The target was bS16, a protein of the small subunit of the bacterial ribosome, and the binder was a 116-residue nanobody. The site spanned part of the target's sheet, the neighbouring loops and one face of a helix.

Target sequence: MVKIRLKRMGAKKRPFYRVVVADSRSPRDGRFIEEIGTYDPLAEPAAIQINTERALHWLETGAQPSDTARSLLRKAGVMREFHERRAGRNSQ

Starting nanobody: QVQLQESGGGLVQPGGSLRLSCAASGDISKIFLLGWYRQSPGKQRELVATIYNDGDTYHVYSVKGRFTISRENAKNAWYLQMNSLKPEDTGVYYCHAVTYDLDESWGQGTQVTVSS

Modelled complex:
């Protein structure tokens, strides 16, 4: 199973997260398939950077976002676009 | 929603110590990151220290070795122990929480004044 989740940048560094696609059997801090974005929760305002097309690609292939990753993709508008694409395919 | 309440600020002489507390209420189980910020008059608010839900911490260089962020799970409280205080540490200290839903909460702040 392929998952979308947050990977913490380096121990003892300012909190900063990479948004990664990984196999569910991989360790949380281990190898990943692709980095599709970043999240800086301590910036003002919080900084969200998502490669929308790569995120949509992985969602379309069945990758499962963690709860936090889903919230991040939602704020970036990716989840709305994904659901609209699925709804358009079903209605056609 | 998470509500945050800071306490423990005050006036202290250089070299002194203070312990700030941040009490959280509401959806506190959703907090994955909590931090202390400070704001001096006329400056932007700046990060001081942060703690992950797994207990790992980060302190900015200017306070490393003097300040320690910690958590007391039994009381749903976070602390900032401030030792060897300097006049440049003067400011309003804010507690900040981020939840898994990416909601952010700020406390109202507590004043710390380091002066002779």
């Amino acid at each position: 199973m392929v998952k979308i989740r947050l990977k913490r940048m380096g121990a003892k560094k300012r909190p900063f997260y990479r948004v990664v696609v990984a196999d569910s059997r991989s360790p949380r801090d281990g190898r990943f398939i692709e980095e599709i974005g970043t999240y800086d929760p301590l910036a003002e305002p919080a900084a969200i950077q998502i490669n929308t097309e790569r995120a949509l690609h992985w969602l379309e292939t069945g990758a499962q976002p963690s709860d936090t990753a889903r919230s991040l993709l939602r704020k970036a508008g990716v989840m709305r676009e994904f659901h609209e694409r699925r709804a358009g395919r079903n209605s056609q | 929603q998470v509500q945050l309440q800071e306490s423990g600020g005050g006036l202290v002489q250089p070299g002194g110590s203070l312990r700030l507390s941040c009490a959280a209420s509401g959806d506190i189980s959703k907090i994955f990151l909590l931090g202390w910020y400070r704001q001096s008059p006329g400056k932007q608010r700046e990060l001081v220290a942060t703690i992950y839900n797994d207990g790992d911490t980060y302190h900015v260089y200017s306070v490393k070795g003097r300040f320690t962020i910690s958590r007391e799970n039994a009381k749903n409280a976070w602390y900032l122990q401030m030792n060897s205080l300097k006049p440049e540490d003067t400011g309003v200290y804010y507690c900040h929480a981020v939840t898994y839903d990416l909601d952010e909460s700020w406390g109202q702040g507590t004043q710390v004044t380091v002066s002779s």

On the target, the strands supplied L6, R8, Y17 and Y39, the loops K12 to P15 along with P41, L42 and E44, and the helix T68, S71, L72 and K75. Residues are numbered sequentially along each chain, without an antibody numbering scheme.

All structures and outcomes here were computed, not measured, with each effect coming from a comparison of predicted interfaces. Every step edited the template, the best design up to that point, which changed only when a variant beat it.

## Step 1: E104T

E104T made predicted binding about the same. In the binder's CDR3, E104 only grazed target P41 and A46, and threonine made no lasting contact. Across the interface, binder D56 stopped packing against target R8. The glutamate seemed to contribute little, and the template stayed as it was.

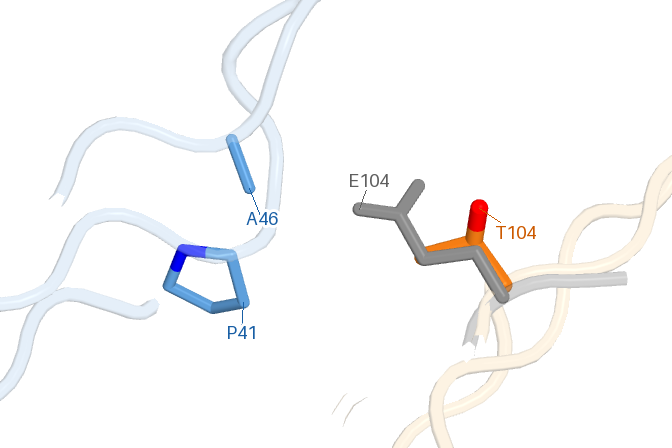
E104T near target P41 and A46, with the old side chain in gray, the new one in orange and target residues in blue. Only one of the repeated predictions is pictured each time, with dashes for its possible hydrogen bonds; some don't hold up in repeat predictions, and the text doesn't count them.

## Step 2: F32W

With F32W, the binder was predicted to bind less strongly. F32, in CDR1, rested against target Y17, while the larger tryptophan also reached L6, Y39 and T68. That broader contact did not explain the decline, and the edit was dropped.

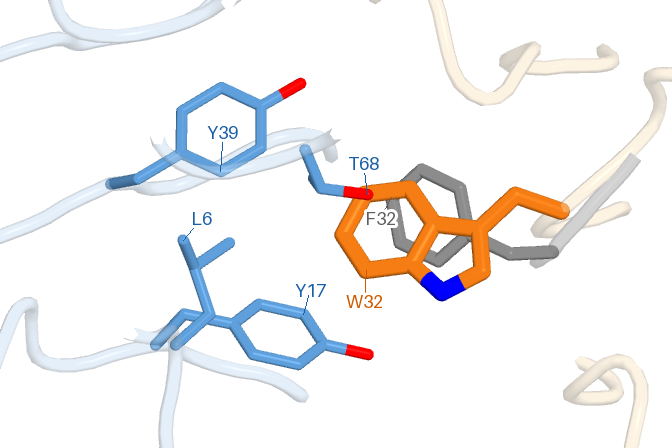
F32W among target L6, Y17, Y39 and T68.

## Step 3: Y58H

Our model suggested that Y58H greatly hindered recognition of the target. Y58, in CDR2, lay along the target's K13, R14 and P15, but with histidine no reliable complex emerged. The smaller, more polar ring may have covered this loop poorly.

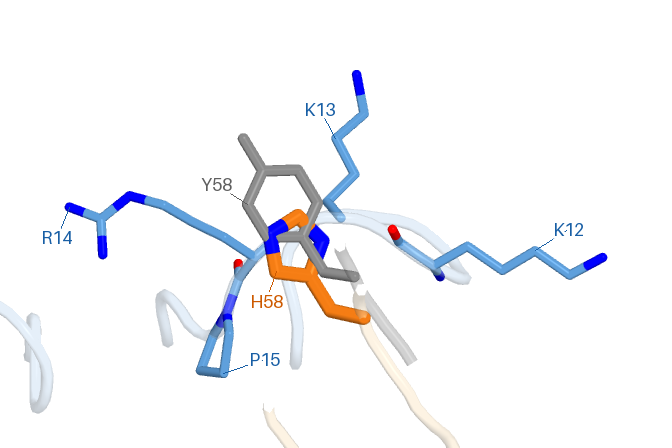
Y58H beside the target loop from K12 to P15.

## Step 4: Y58F

Y58F made predicted binding much weaker. Phenylalanine kept the ring that had rested on target K13 to P15, yet the binder could not be placed with confidence. Both replacements lacked tyrosine's hydroxyl, suggesting that it mattered, although the contacts did not show why.

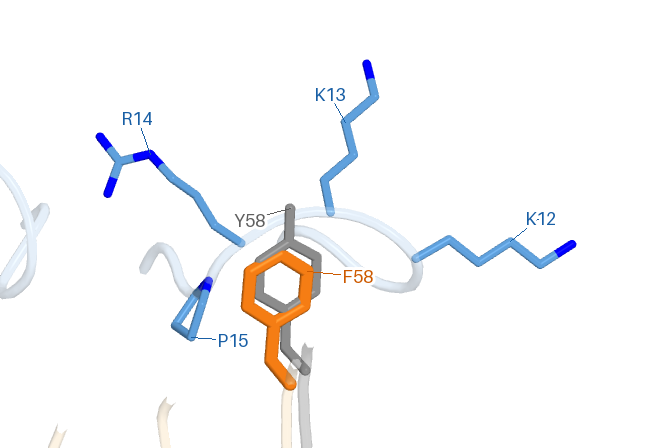
Y58F beside target K12, K13, R14 and P15.

## Step 5: D54H/D101Y/E104W

Edited by D54H/D101Y/E104W, the binder was expected to bind far less strongly. D54, in CDR2, had formed a salt bridge with target R8, while D101 and E104, in CDR3, only brushed the target. The variant had no dependable binding mode. Lost negative charge or added bulk could have been responsible, but the edits could not be separated.

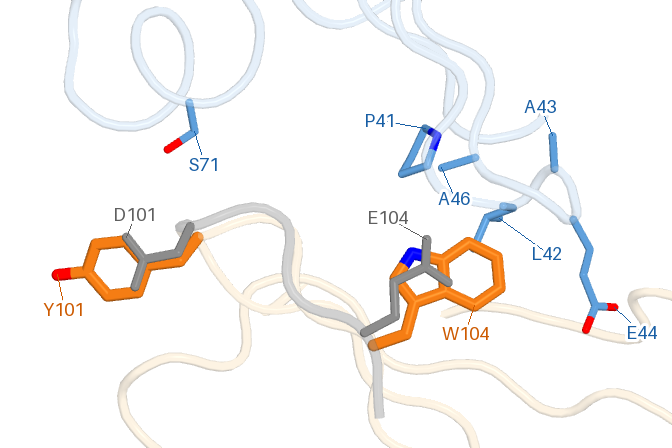
E104W and D101Y with target P41 to E44, A46 and S71.

## Step 6: H96Q

The model indicated that H96Q severely impaired recognition. H96, at the base of CDR3, had only slight contact with target P41 and L42, yet glutamine left the complex uncertain. Those contacts could not account for such a loss; perhaps the histidine supported the binder's own loop.

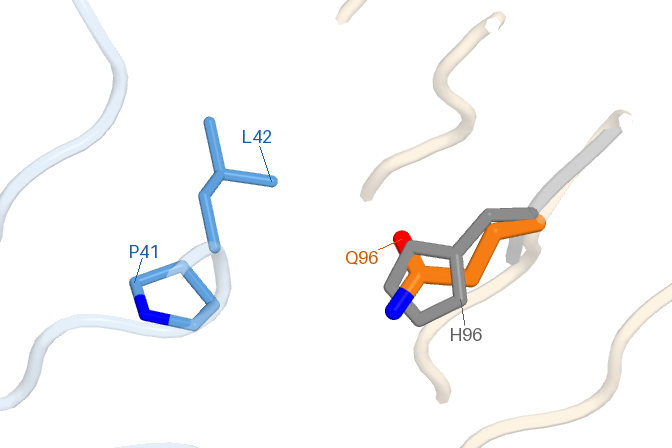
H96Q near target P41 and L42.

## Step 7: L33F

L33F weakened computed binding sharply. L33, in CDR1, sat against target P15, P41 and L42, and the phenylalanine variant gave no trustworthy arrangement. A flat, rigid ring probably suited this hydrophobic patch less well than a smaller aliphatic side chain.

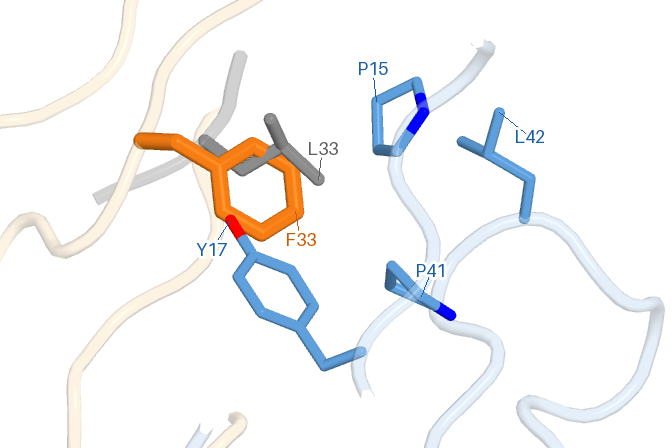
L33F among target P15, Y17, P41 and L42.

## Step 8: L102F

Carrying L102F, the binder was predicted to hold the target much less strongly. L102, in CDR3, nestled between target Y39 and the helix residues S71, L72 and K75. With phenylalanine the docking became unreliable, possibly because the ring was too large for that space.

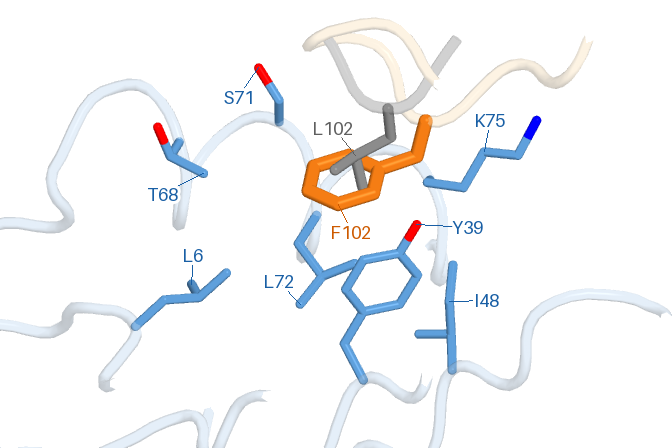
L102F with target Y39, T68, S71, L72 and K75.

## Step 9: T50L

Our model suggested that T50L badly hindered recognition. T50, in CDR2, packed against target P15 and L42, and leucine yielded no convincing complex. Although a hydrophobic residue would seem to suit those neighbours, there may have been no room for a longer one.

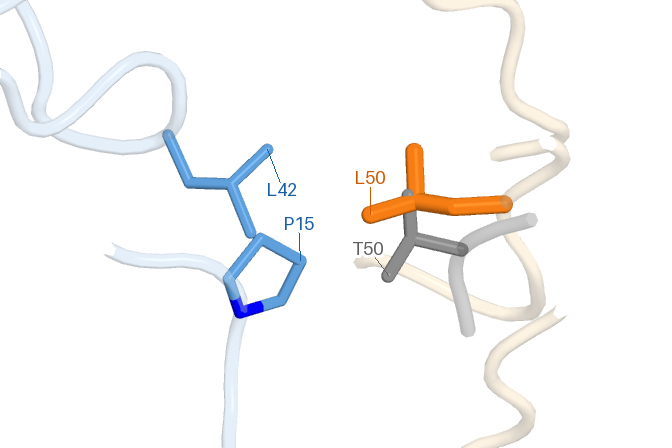
T50L next to target P15 and L42.

## Step 10: D56N

D56N made predicted binding weaker. D56, in CDR2, both packed against target R8 and formed a salt bridge with it. Asparagine, similar in shape but neutral, kept only the packing, suggesting that negative charge near R8 was useful. The starting nanobody remained the template.

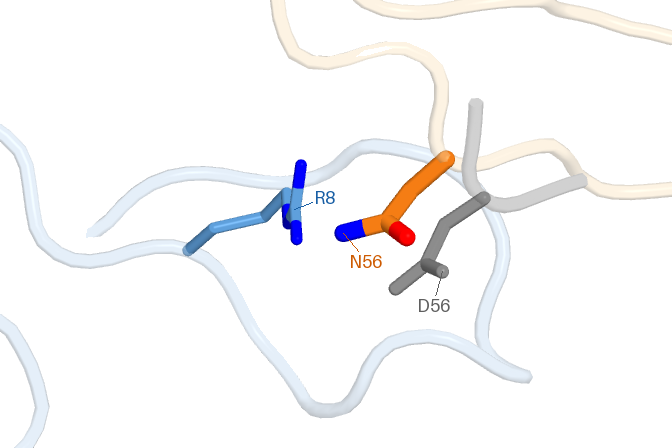
D56N facing target R8.

## Step 11: Y52E

With Y52E, the binder was expected to bind more strongly. Y52, in CDR2, had leaned on target R8 and P15. Glutamate still packed against R8, and added a salt bridge to it and a hydrogen bond to target Y17. An acid probably complemented this spot better than a ring did.

Other contacts shifted too. Binder D54 lost its bridge to R8, and binder W106 no longer rested on target E44. Binder D56 kept its bridge but traded packing on R8 for packing on target A11 and a hydrogen bond to the K12 backbone. This variant became the template.

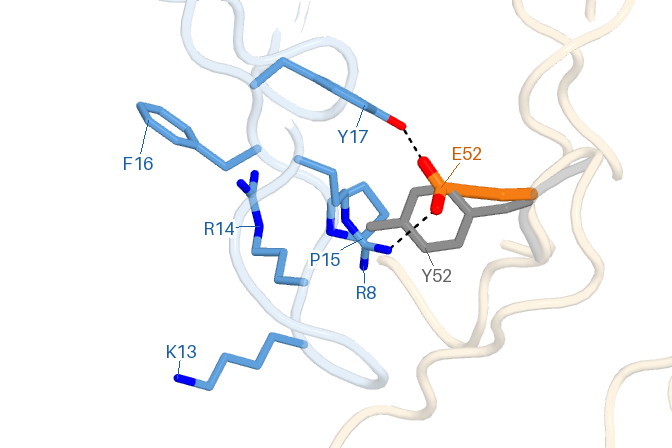
Y52E with target R8, the K13 to F16 stretch and Y17.

## Step 12: E52L/T57V/Y58M

The model indicated that E52L/T57V/Y58M, all in CDR2, greatly impaired recognition, and it found no reliable complex. Leucine could not reproduce E52's polar bonds to target R8 and Y17, and methionine removed the ring lying along K13 to P15. Binder T57 had only skimmed target K12. Either of the first two losses was a plausible cause, but neither was isolated here.

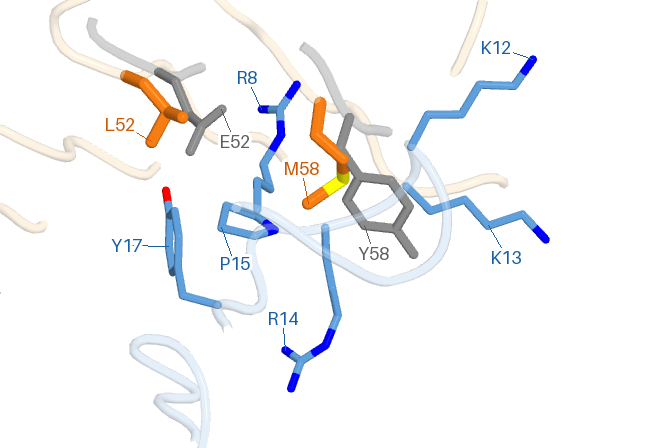
E52L and Y58M with target R8, K12 to P15 and Y17.

## Step 13: D56T/L102G

D56T/L102G made computed binding far weaker. Threonine gave up D56's bonds to target R8 and K12, and glycine removed the side chain filling the space between target Y39 and the helix. A new hydrogen bond from the binder's D101 backbone to target S71 evidently did not compensate. The emptied pocket was a likely cost, though both edits shed contacts.

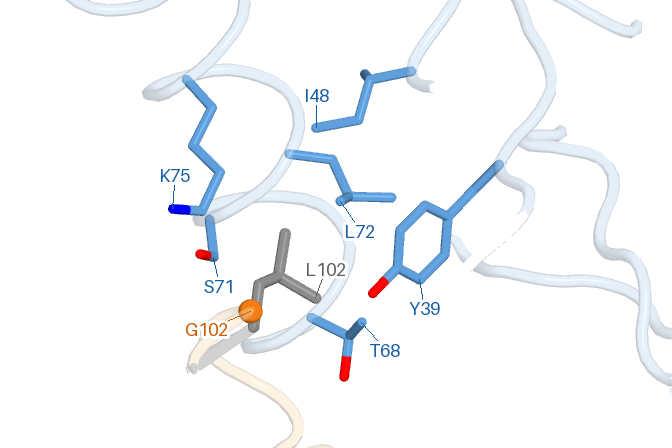
L102G with target Y39, T68, S71, L72 and K75.

## Step 14: F32M/E52Q/D56K

Edited by F32M/E52Q/D56K, the binder was predicted to bind far less strongly. Methionine only brushed target Y17, where F32 had packed. Glutamine kept the hydrogen bond to Y17 and packed on P15 but lost the salt bridge to R8, while lysine put a positive charge close to that arginine. Binder D54 regained its bridge to R8, and binder T50 slipped off P15. Repulsion and poorer packing may both have contributed.

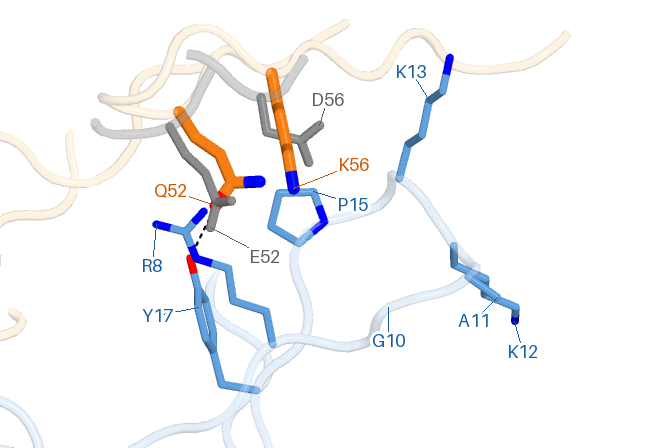
E52Q and D56K around target R8, K12, P15 and Y17.

## Step 15: D56S/L102I

Our model suggested that D56S/L102I enhanced recognition. Isoleucine retained leucine's contacts with target Y39, S71, L72 and K75 and also reached T68. Serine made no persistent contact, giving up D56's bonds to target R8 and K12. Binder E52 gained packing on target P15, and W106 returned to target E44.

Unlike in step 10, E52 was now there to pair with R8, which may have made the acid at 56 expendable. Isoleucine may also have fitted the pocket better, but neither edit was tested alone. Both entered the template.

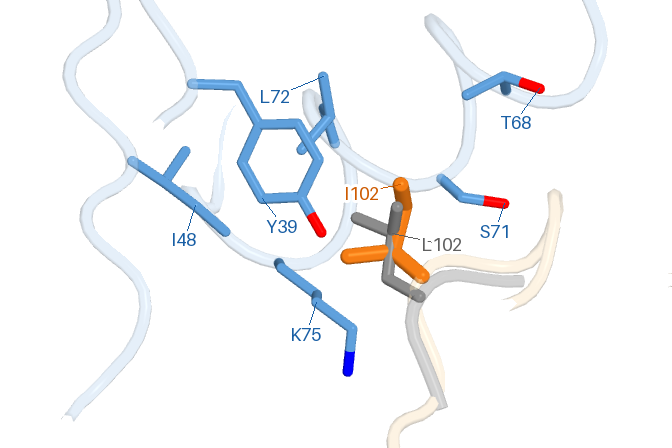
L102I with target Y39, T68, S71, L72 and K75.

## Step 16: L33F/Y100W

L33F/Y100W made predicted binding much weaker. Phenylalanine touched the same target residues as L33 had. In CDR3, tryptophan packed on target T68 but lacked the hydrogen bond that Y100's backbone had made to it. Binder Y37 lost its hydrogen bond to the target L42 backbone, while binder E52 and V98 came away from P15 and P41. The added bulk may have pushed the surfaces apart, consistent with L33F's result alone.

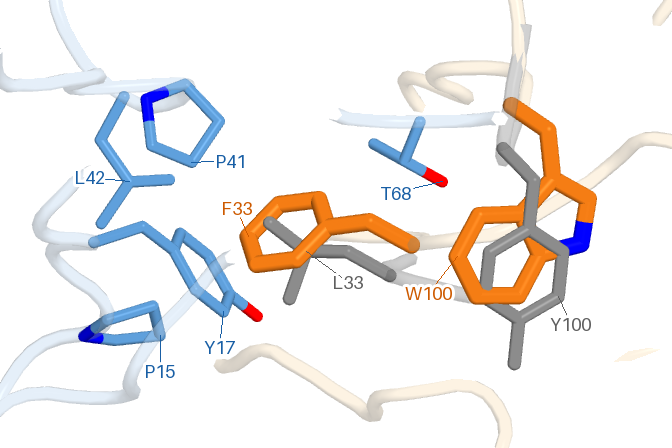
L33F and Y100W with target P15, Y17, P41, L42 and T68.

## Step 17: F32L/D103Q/E104D

With F32L/D103Q/E104D, the binder was expected to bind less strongly. Leucine failed to hold F32's contact with target Y17, and binder I102 lost touch with T68. In CDR3, Q103 only grazed target K75, as D103 had, and D104 lost a faint contact with A46. The missing ring at 32 was a plausible cause, though unproven.

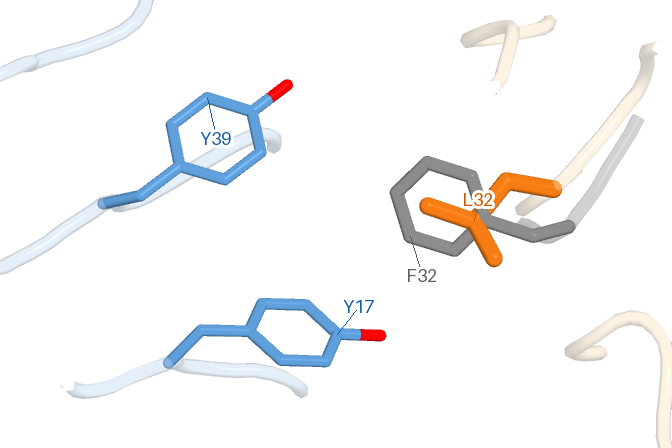
F32L near target Y17 and Y39.

## Step 18: S29D/Y100H/E104H

The model indicated that S29D/Y100H/E104H left recognition about the same. Position 29, in CDR1, had no stable contact before or after. H100 hydrogen-bonded to target T68 and, through backbone, to S71, while H104 bonded to target Y39 and packed on P41. Binder D103 gained a salt bridge with target K75, though I102 left T68. The new polar bonds may only have repaid the cost of displacing water, and the template was unchanged.

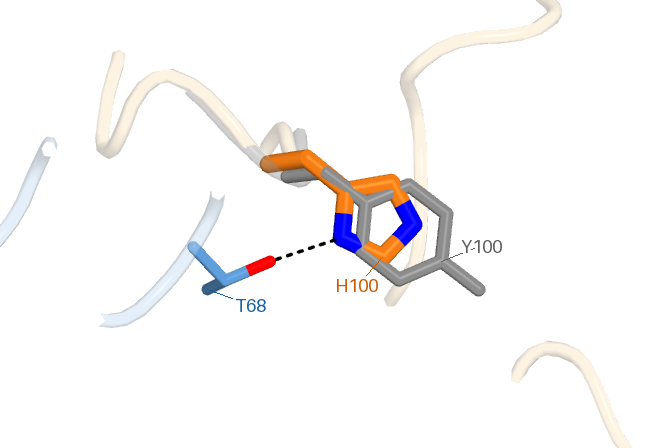
Y100H beside target T68.

## Step 19: F32W/L33I/Y100F

F32W/L33I/Y100F made predicted binding stronger. As in step 2, tryptophan extended position 32's reach from target Y17 to L6, Y39 and T68. Isoleucine kept L33's contact with P41 but exchanged P15 and L42 for Y17. Phenylalanine preserved Y100's backbone hydrogen bond to T68, while binder I102 stopped packing there.

Since F32W alone had hurt the starting design, its value may have depended on its neighbours, with I33 perhaps accommodating the larger ring. No single edit could be credited, and all were kept.

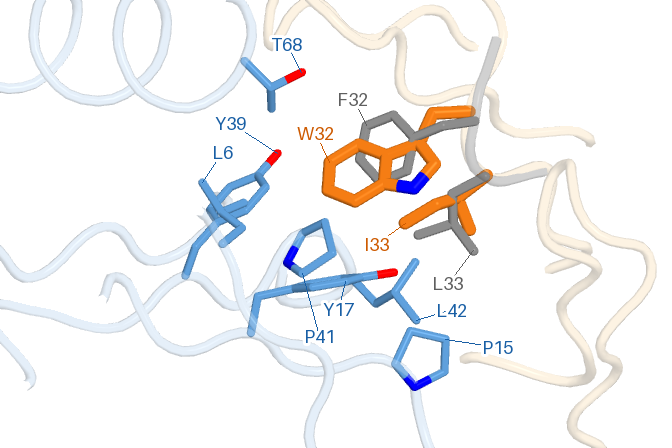
L33I and F32W with target L6, P15, Y17, Y39, P41, L42 and T68.

## The resulting design

The best design carried F32W/L33I/Y52E/D56S/Y100F/L102I. It had a confidently modelled interface and was predicted to bind far better than the starting nanobody.

Final sequence: QVQLQESGGGLVQPGGSLRLSCAASGDISKIWILGWYRQSPGKQRELVATIENDGSTYHVYSVKGRFTISRENAKNAWYLQMNSLKPEDTGVYYCHAVTFDIDESWGQGTQVTVSS

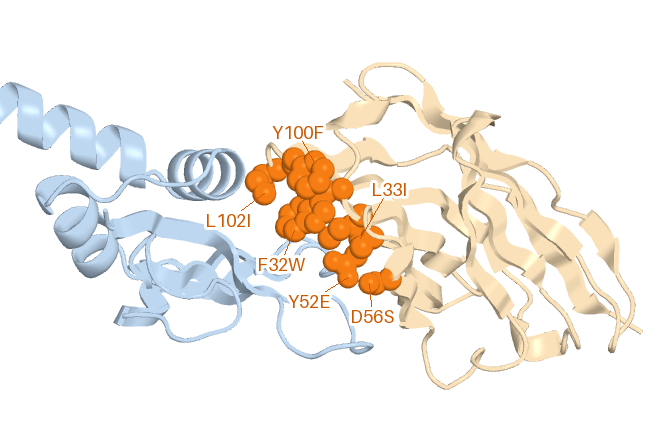
The final complex, with the target in pale blue, the binder in pale orange and the side chains that differ from the start as orange spheres.

## What this target wants

The predictions favored an acid at binder position 52, pairing with target R8 and hydrogen-bonding to Y17. With that in place, position 56 could be a serine. They also favored tyrosine at 58 along the target's K13 to P15 loop, where even phenylalanine fared badly.

On the hydrophobic surfaces, they favored a close fit: a branched aliphatic residue at binder 102 between target Y39 and the helix, another at 33 against P41, and the compact threonine at 50 against L42. Position 32 suited an aromatic ring on target Y17, with tryptophan succeeding only in combination with other edits.

The final model also included binder Y37, R45 and W106 around target L42 and E44, V98 on P41, the F100 backbone bonded to T68, and D103 paired with K75. Binder H96 was worth keeping despite its slight contact.

The predictions argued against phenylalanine at 33 or 102, leucine at 50, an emptied pocket at 102 and positive charge beside target R8. Extra contacts alone were no guarantee of a better predicted interface.